# A helical minibinder against lumazine synthase

The target is 6,7-dimethyl-8-ribityllumazine synthase from Verrucomicrobiota, an enzyme of riboflavin biosynthesis. The site is a stretch of helix and loop in which arginines and lysines lie among nonpolar side chains, and the design facing it is a 94-residue minibinder.

Target sequence: MKPAIGIAASLFNKEYVDGLIDCALLHLKGCAVDIVRVPGAFELPLATQRLLARKDIRAVIAFGVIWQGRTAHADLIGQAATRALMDLMLRFDKPVIHQILMVRTEAQAKARCFGKTLNRGTEAAHAVKHLLSMDGTSPKSKISKLQ

Starting design: SYSELDEMDRIANSLDDETLDMVWEVLFEFFLMIDENADFTKEEDEKLIEEILKKIENVFKKKGVDSEEAQEILRRLREVLRRVAKGRRERARQ

The predicted pose of the binder on its target:
Amino acid sequence: MKPAIGIAASLFNKEYVDGLIDCALLHLKGCAVDIVRVPGAFELPLATQRLLARKDIRAVIAFGVIWQGRTAHADLIGQAATRALMDLMLRFDKPVIHQILMVRTEAQAKARCFGKTLNRGTEAAHAVKHLLSMDGTSPKSKISKLQ
Amino acid sequence: SYSELDEMDRIANSLDDETLDMVWEVLFEFFLMIDENADFTKEEDEKLIEEILKKIENVFKKKGVDSEEAQEILRRLREVLRRVAKGRRERARQ
């Protein structure tokens, strides 16, 4: 079974989330990648859990874009999804890279999803590669100094 | 780079959404320029930063942002943009 990286990605704000995915894929060339789309950020933990349960999936990146502060509902979804993803990473002992972006404006989303310097897809791909280099062959993992 | 995004958000936290959007359109221009110009010198980066800050200052004037608040935001942004540009130059030299 060929090892793979999972991407769980919301369809909400599709153009921005696609920018994150595209940038991550540029930095994951040579890796098998399996992408699951869900309606919104609330469903990202479920998709992530299903990916993590597969033996061939070594890590998952979760991508979403939420408009911060537009409703209390949106903010609560972001917080709940973040907590759930952290719990999933620990429960499955596999890297889960959280990139559910909470932005106030379209220009902020553009900067994070379409540029190079600030594109969070690049950060996600680098984090995956770093954490997989620390892969669970050691009962005592070193704490990464990468920030 | 990523902590600089968080810092920029904190610096501009008091701005309303319309003003913030206009500011980020200008900041996005800055980031595109440094991405496309990895060979900029420190002097060229400084010139770009001042052009960007002048555009943001004009946004503040147009939107009626308090003069004292506007100048503090500009001062803090200058420091962050300098760090971003410096980090870019150092990576380009490796």

All structures and changes in binding described here are computed, not measured. The site runs from R104 to E123, so residues numbered above 100 belong to the target and all others named here to the binder. Each variant is made from, and compared with, the best design so far.

## The second helix

Looking at W24E, the predicted effect on binding is strongly unfavorable. The binder's W24 rests against target A107, Q108 and A111, whereas the glutamate variant cannot be placed reliably on the target. Exchanging a broad ring for a smaller, charged group probably removes packing on which this design depends, and the mutation is dropped.

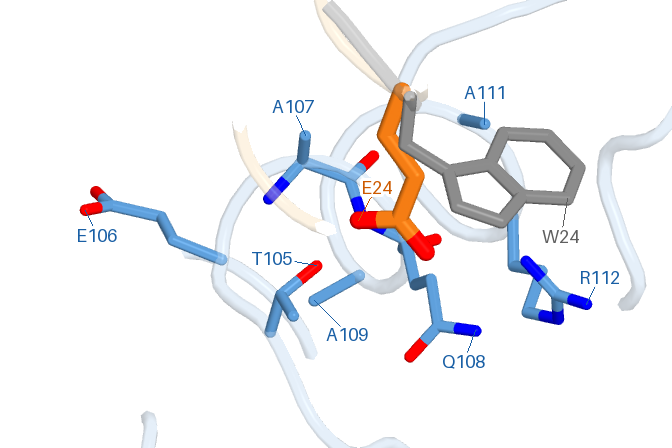
W24E overlaid on the earlier pose, with the old side chain gray, the new one orange and target residues, including A107, Q108 and A111, blue. The close-ups each come from a single predicted structure, whose polar contacts are dashed; the text goes by what most predictions agree on, which may be fewer bonds.

In the D17Y and W24Q variant, the modelled interaction is greatly weakened. The mutations remove both the acid that pairs with target R104 and the tryptophan ring, and no dependable complex emerges. Either loss could be responsible. The starting design stays.

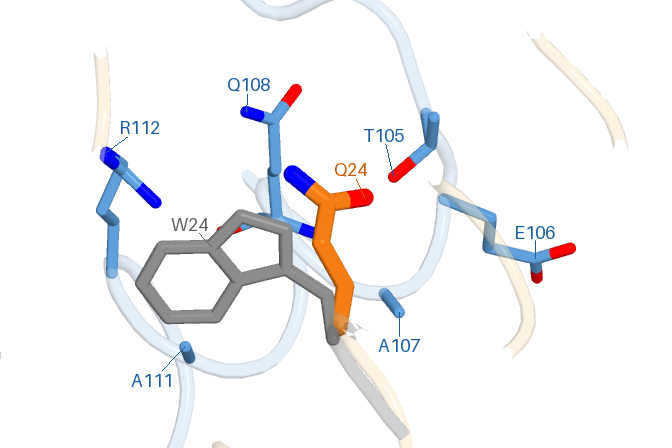
W24Q overlaid on the earlier pose, near target A107, Q108 and A111.

## The first helix

Under D6E, predicted binding is far worse, and aspartate is retained. D6 only grazes target R120, yet the variant has no well-defined binding position. The charge is unchanged, and so faint a contact does not explain the cost of an extra methylene.

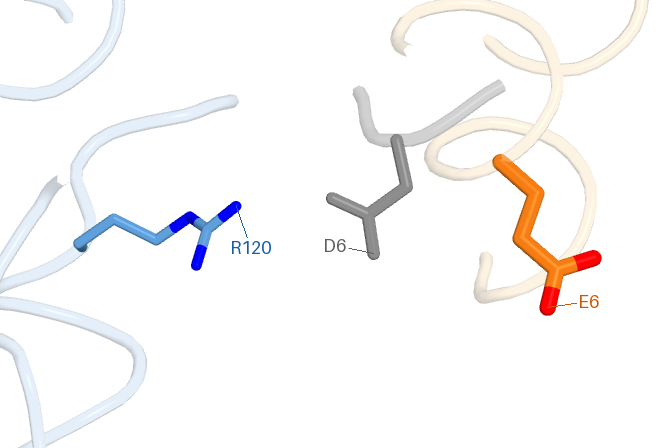
D6E overlaid on the earlier pose, beside target R120.

For D9L, the computed verdict is strongly unfavorable. D9 hydrogen-bonds to target Q108 and forms a salt bridge with R112. Leucine can do neither, which plausibly explains why the binder's placement becomes uncertain. D9 is kept.

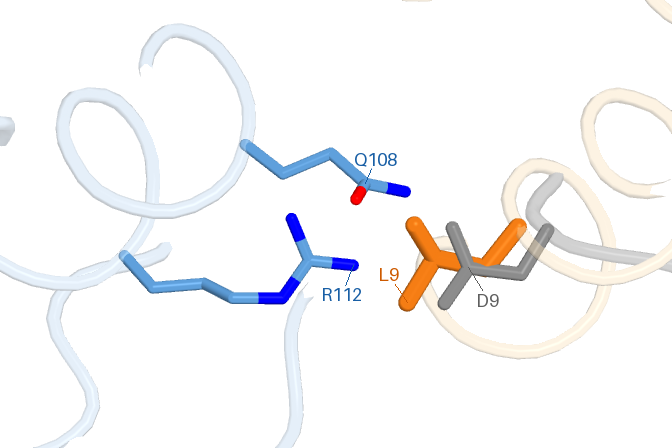
D9L overlaid on the earlier pose, beside target Q108 and R112.

In the A12L variant, the predicted interaction is greatly strengthened. Leucine, like alanine, only skims target R104, although the binder's L5 gains packing against R120. The local contacts do not account for the gain; leucine may act indirectly by settling the first helix. This becomes the best design so far.

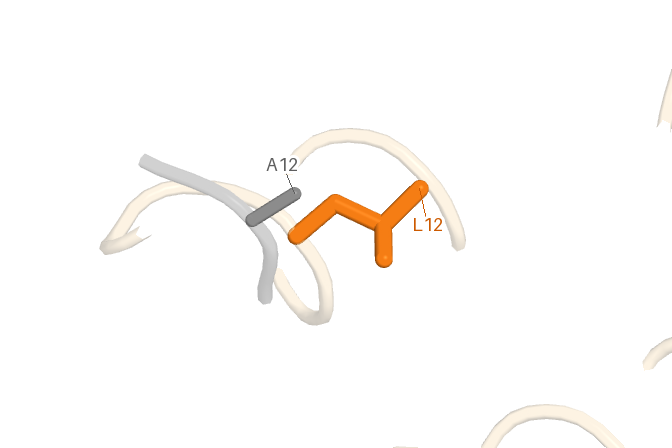
A12L, with no target residue close enough to be drawn.

## Nonpolar contacts along both helices

Under F28Y, computed binding is essentially unaffected. Either ring lies against target K110, A111 and F114, suggesting that the hydroxyl adds little. The binder's F31 loses its contact with T117, and the variant is not adopted.

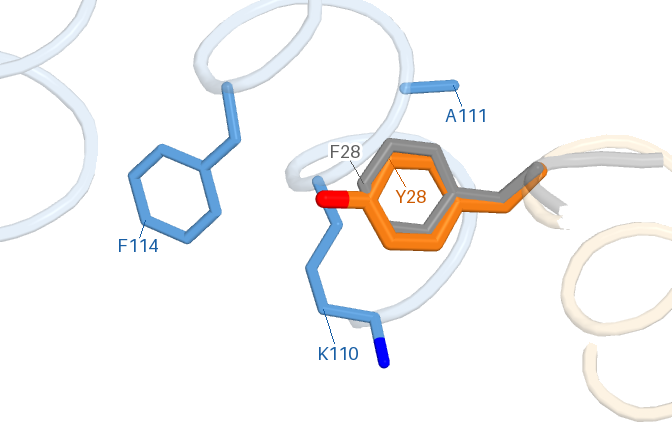
F28Y with target K110, A111 and F114.

Looking at L5Q, the prediction is neutral. Glutamine preserves leucine's packing against target R112, L118 and R120, and adds hydrogen bonds to both arginines and the L118 backbone. These may only repay the cost of taking an amide out of water. L5 remains.

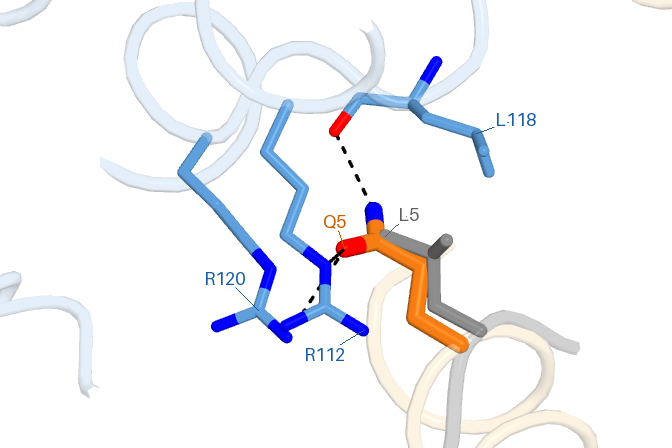
L5Q with target R112, L118 and R120.

In the L20K variant, the expected interaction is much weaker. L20 sits against target R104 and T105, while lysine leaves the binder without a credible placement. A positive charge beside R104 is probably repelled, so that a nonpolar contact gives way to an unfavorable one. Leucine is retained.

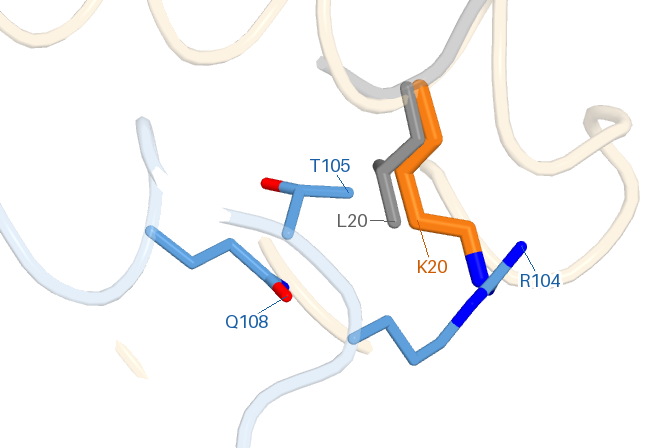
L20K overlaid on the earlier pose, near target R104, T105 and Q108.

Under F28Y and F31I together, predicted binding is better. Y28 keeps the phenylalanine's partners, while position 31 moves from target T117 and L118 to A111 and L118. Elsewhere, the binder's W24 reaches R112, I34 meets T117 and V84 meets L118. Since F28Y alone is neutral, the compact isoleucine may permit a closer fit, though it could need the tyrosine to do so. Both mutations are carried forward with A12L.

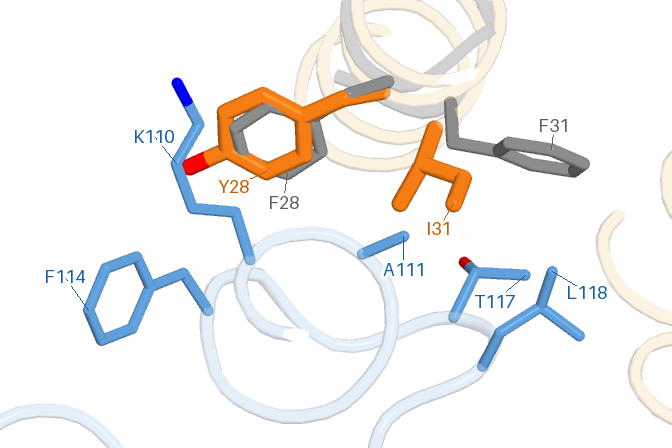
F28Y and F31I with target K110, A111, F114, T117 and L118.

## The two ends of the first helix

For N13Q, the computed verdict is neutral. Both residues hydrogen-bond to target R104 through their own backbone, which probably makes the extra side-chain length unimportant. N13 stays.

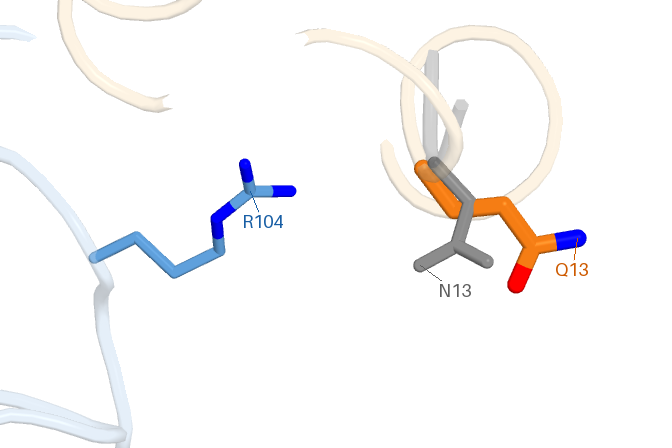
N13Q beside target R104.

In the E4D variant, the modelled interaction is preserved. Neither acid makes a lasting contact with the target, and the binder's W24 loses its packing against R112 without evident cost. The mutation is not kept.

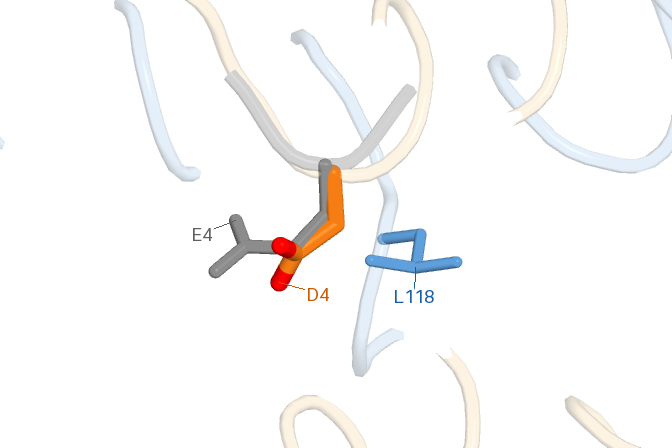
E4D with target L118.

Under L12F, predicted binding is about the same. Phenylalanine, like leucine, merely brushes target R104. The binder gives up the N13 hydrogen bond to R104, along with packing of W24 against R112 and Y28 against A111, and the contacts do not show what offsets these losses. L12 remains.

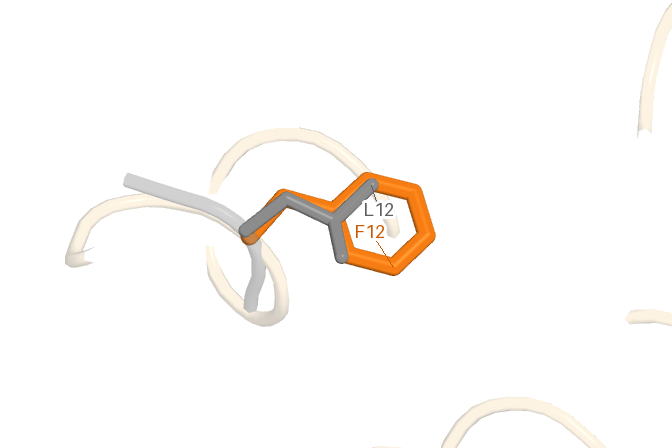
L12F, with no target residue near enough to be shown.

Looking at L5Y, the prediction is strongly unfavorable. Tyrosine retains leucine's contacts with target R112, L118 and R120, and also reaches A111, hydrogen-bonding to its backbone. However, the binder's W24 loses R112 and I31 loses L118. The bulky ring may crowd the second helix away from its partners, so L5 is kept.

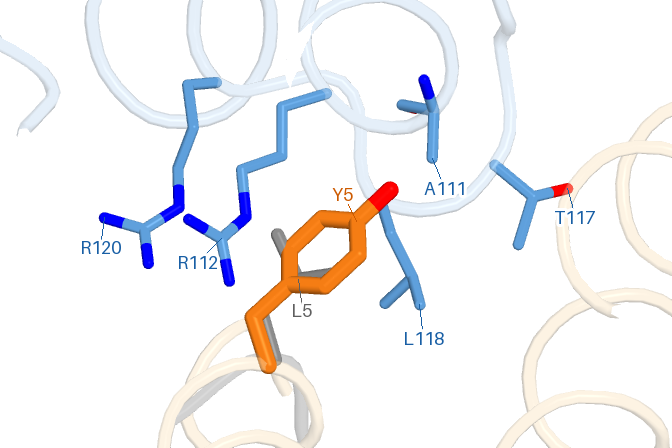
L5Y with target A111, R112, L118 and R120.

## The central patch and its flanks

In the W24E variant, now made alongside A12L, F28Y and F31I, the predicted interaction is strengthened. Glutamate keeps tryptophan's packing against target A107 and Q108, gives up A111, and turns the contact with R112 into a salt bridge. The binder's S3 gains a hydrogen bond to E123 and L5 extends to N119 and E123, while Y2 no longer rests on E123, nor E25 on A107.

The same mutation is very damaging in the model of the starting design. A plausible reading is that the intervening mutations supply enough packing to make the ring dispensable, leaving an acid free to pair with the arginine. W24E joins the best design so far.

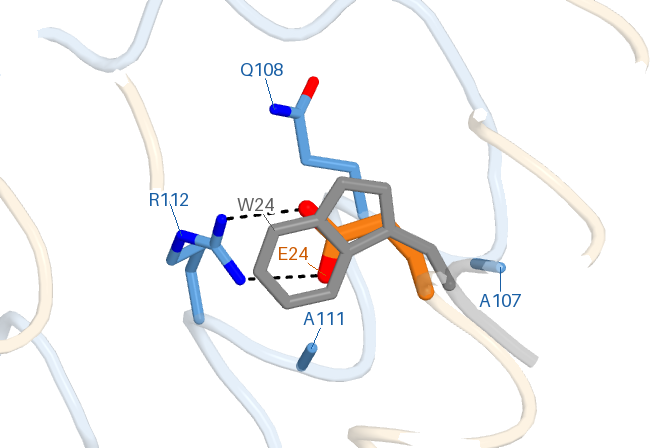
W24E with target A107, Q108, A111 and R112.

Under Y28S, computed binding is far worse. The ring's packing against target K110, A111 and F114 gives way to a serine hydrogen bond with T117, and the binder shifts. Its D17, I31 and R91 find new contacts with T105, T117 and H126 respectively, but L5 loses R112 and N119, and L20 loses T105. The ring appears to hold the helix in register, and Y28 stays.

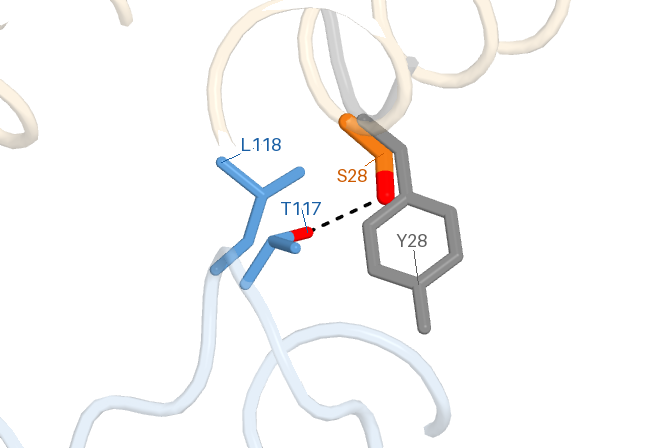
Y28S with target T117 and L118, the old binder overlaid on the new pose.

For N13D with E24D, the predicted verdict is strongly unfavorable. D13 forms a salt bridge with target R104 in place of the backbone hydrogen bond. D24 hydrogen-bonds to T105 and Q108 but loses the R112 salt bridge and the A107 packing. The binder's L5 also parts from E123, and R88 from T117. Aspartate may be too short to reach R112 from position 24, although neither mutation is tested alone. Both are discarded.

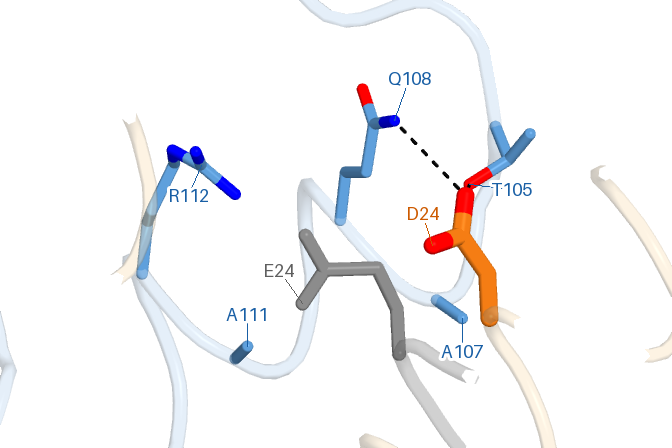
E24D with target T105, A107, Q108 and R112.

In the N13L and Y28F variant, the modelled interaction is preserved. L13 maintains the backbone bond to target R104, F28 covers the same patch as tyrosine, and the binder's E25 regains A107. This supports the view that the backbone matters at position 13 and the ring at position 28. Neither mutation is adopted.

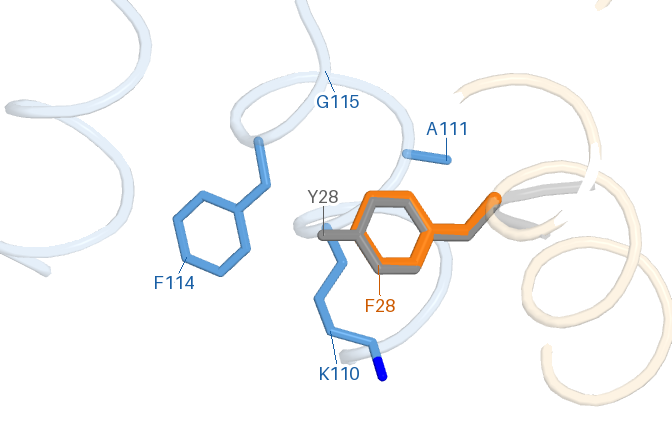
Y28F with target K110, A111 and F114.

Under M8I and I31F, predicted binding is essentially unchanged, and the pair is not kept. M8 lightly touches target R112 and L118, and I8 only R112. F31 lies against A111 and L118 as isoleucine does, while the binder's I34 loses T117. In this setting, at least, position 31 seems to accept either nonpolar side chain.

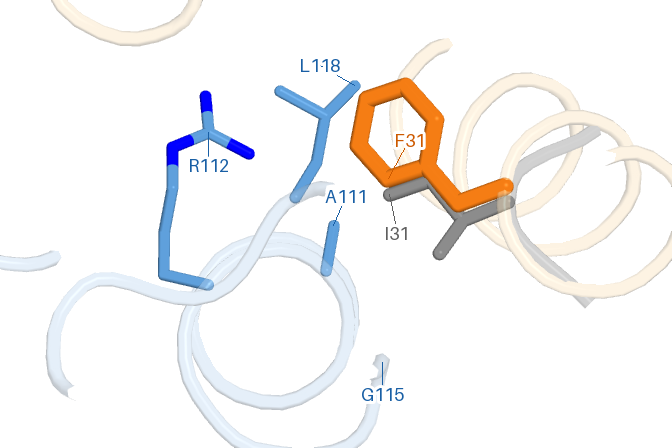
I31F with target A111, R112, G115 and L118.

## The interface as a whole

The best design overall carries A12L, W24E, F28Y and F31I. Its predicted binding is far better than that of the starting design, and its interface is modelled with confidence.

Final design: SYSELDEMDRILNSLDDETLDMVEEVLYEFILMIDENADFTKEEDEKLIEEILKKIENVFKKKGVDSEEAQEILRRLREVLRRVAKGRRERARQ

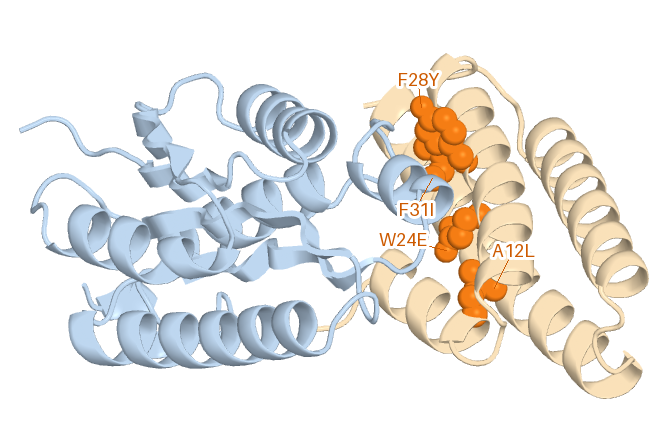
The final complex, with the target pale blue, the binder pale orange and the side chains that differ from the start as orange spheres.

The predictions favor a binder that meets this basic site with well-placed acids. In the final model, binder D6 pairs with target R120, D9 with R112 and R120, D17 with R104, E24 with R112 and E25 with K110. Hydrogen bonds join binder D21 to T105 and A107, D35 to K116 and T117, S3 to E123, and the backbone at positions 13 and 15 to R104.

Between these polar contacts, the predictions favor an aromatic ring at binder position 28, leucine at 20, a nonpolar side chain at 31 and a medium-sized one, leucine or glutamine, at 5. Position 12 does better with leucine than alanine and also accepts phenylalanine. Glutamate at 24 is favored only once the other retained mutations are present; without them, tryptophan is far preferable.

The models argue against lengthening D6, replacing the acid at 9 with leucine, placing a positive charge at 20, crowding position 5 with tyrosine or shrinking the ring at 28 to serine. Shortening E24 is also suspect, although that evidence comes from a double mutation.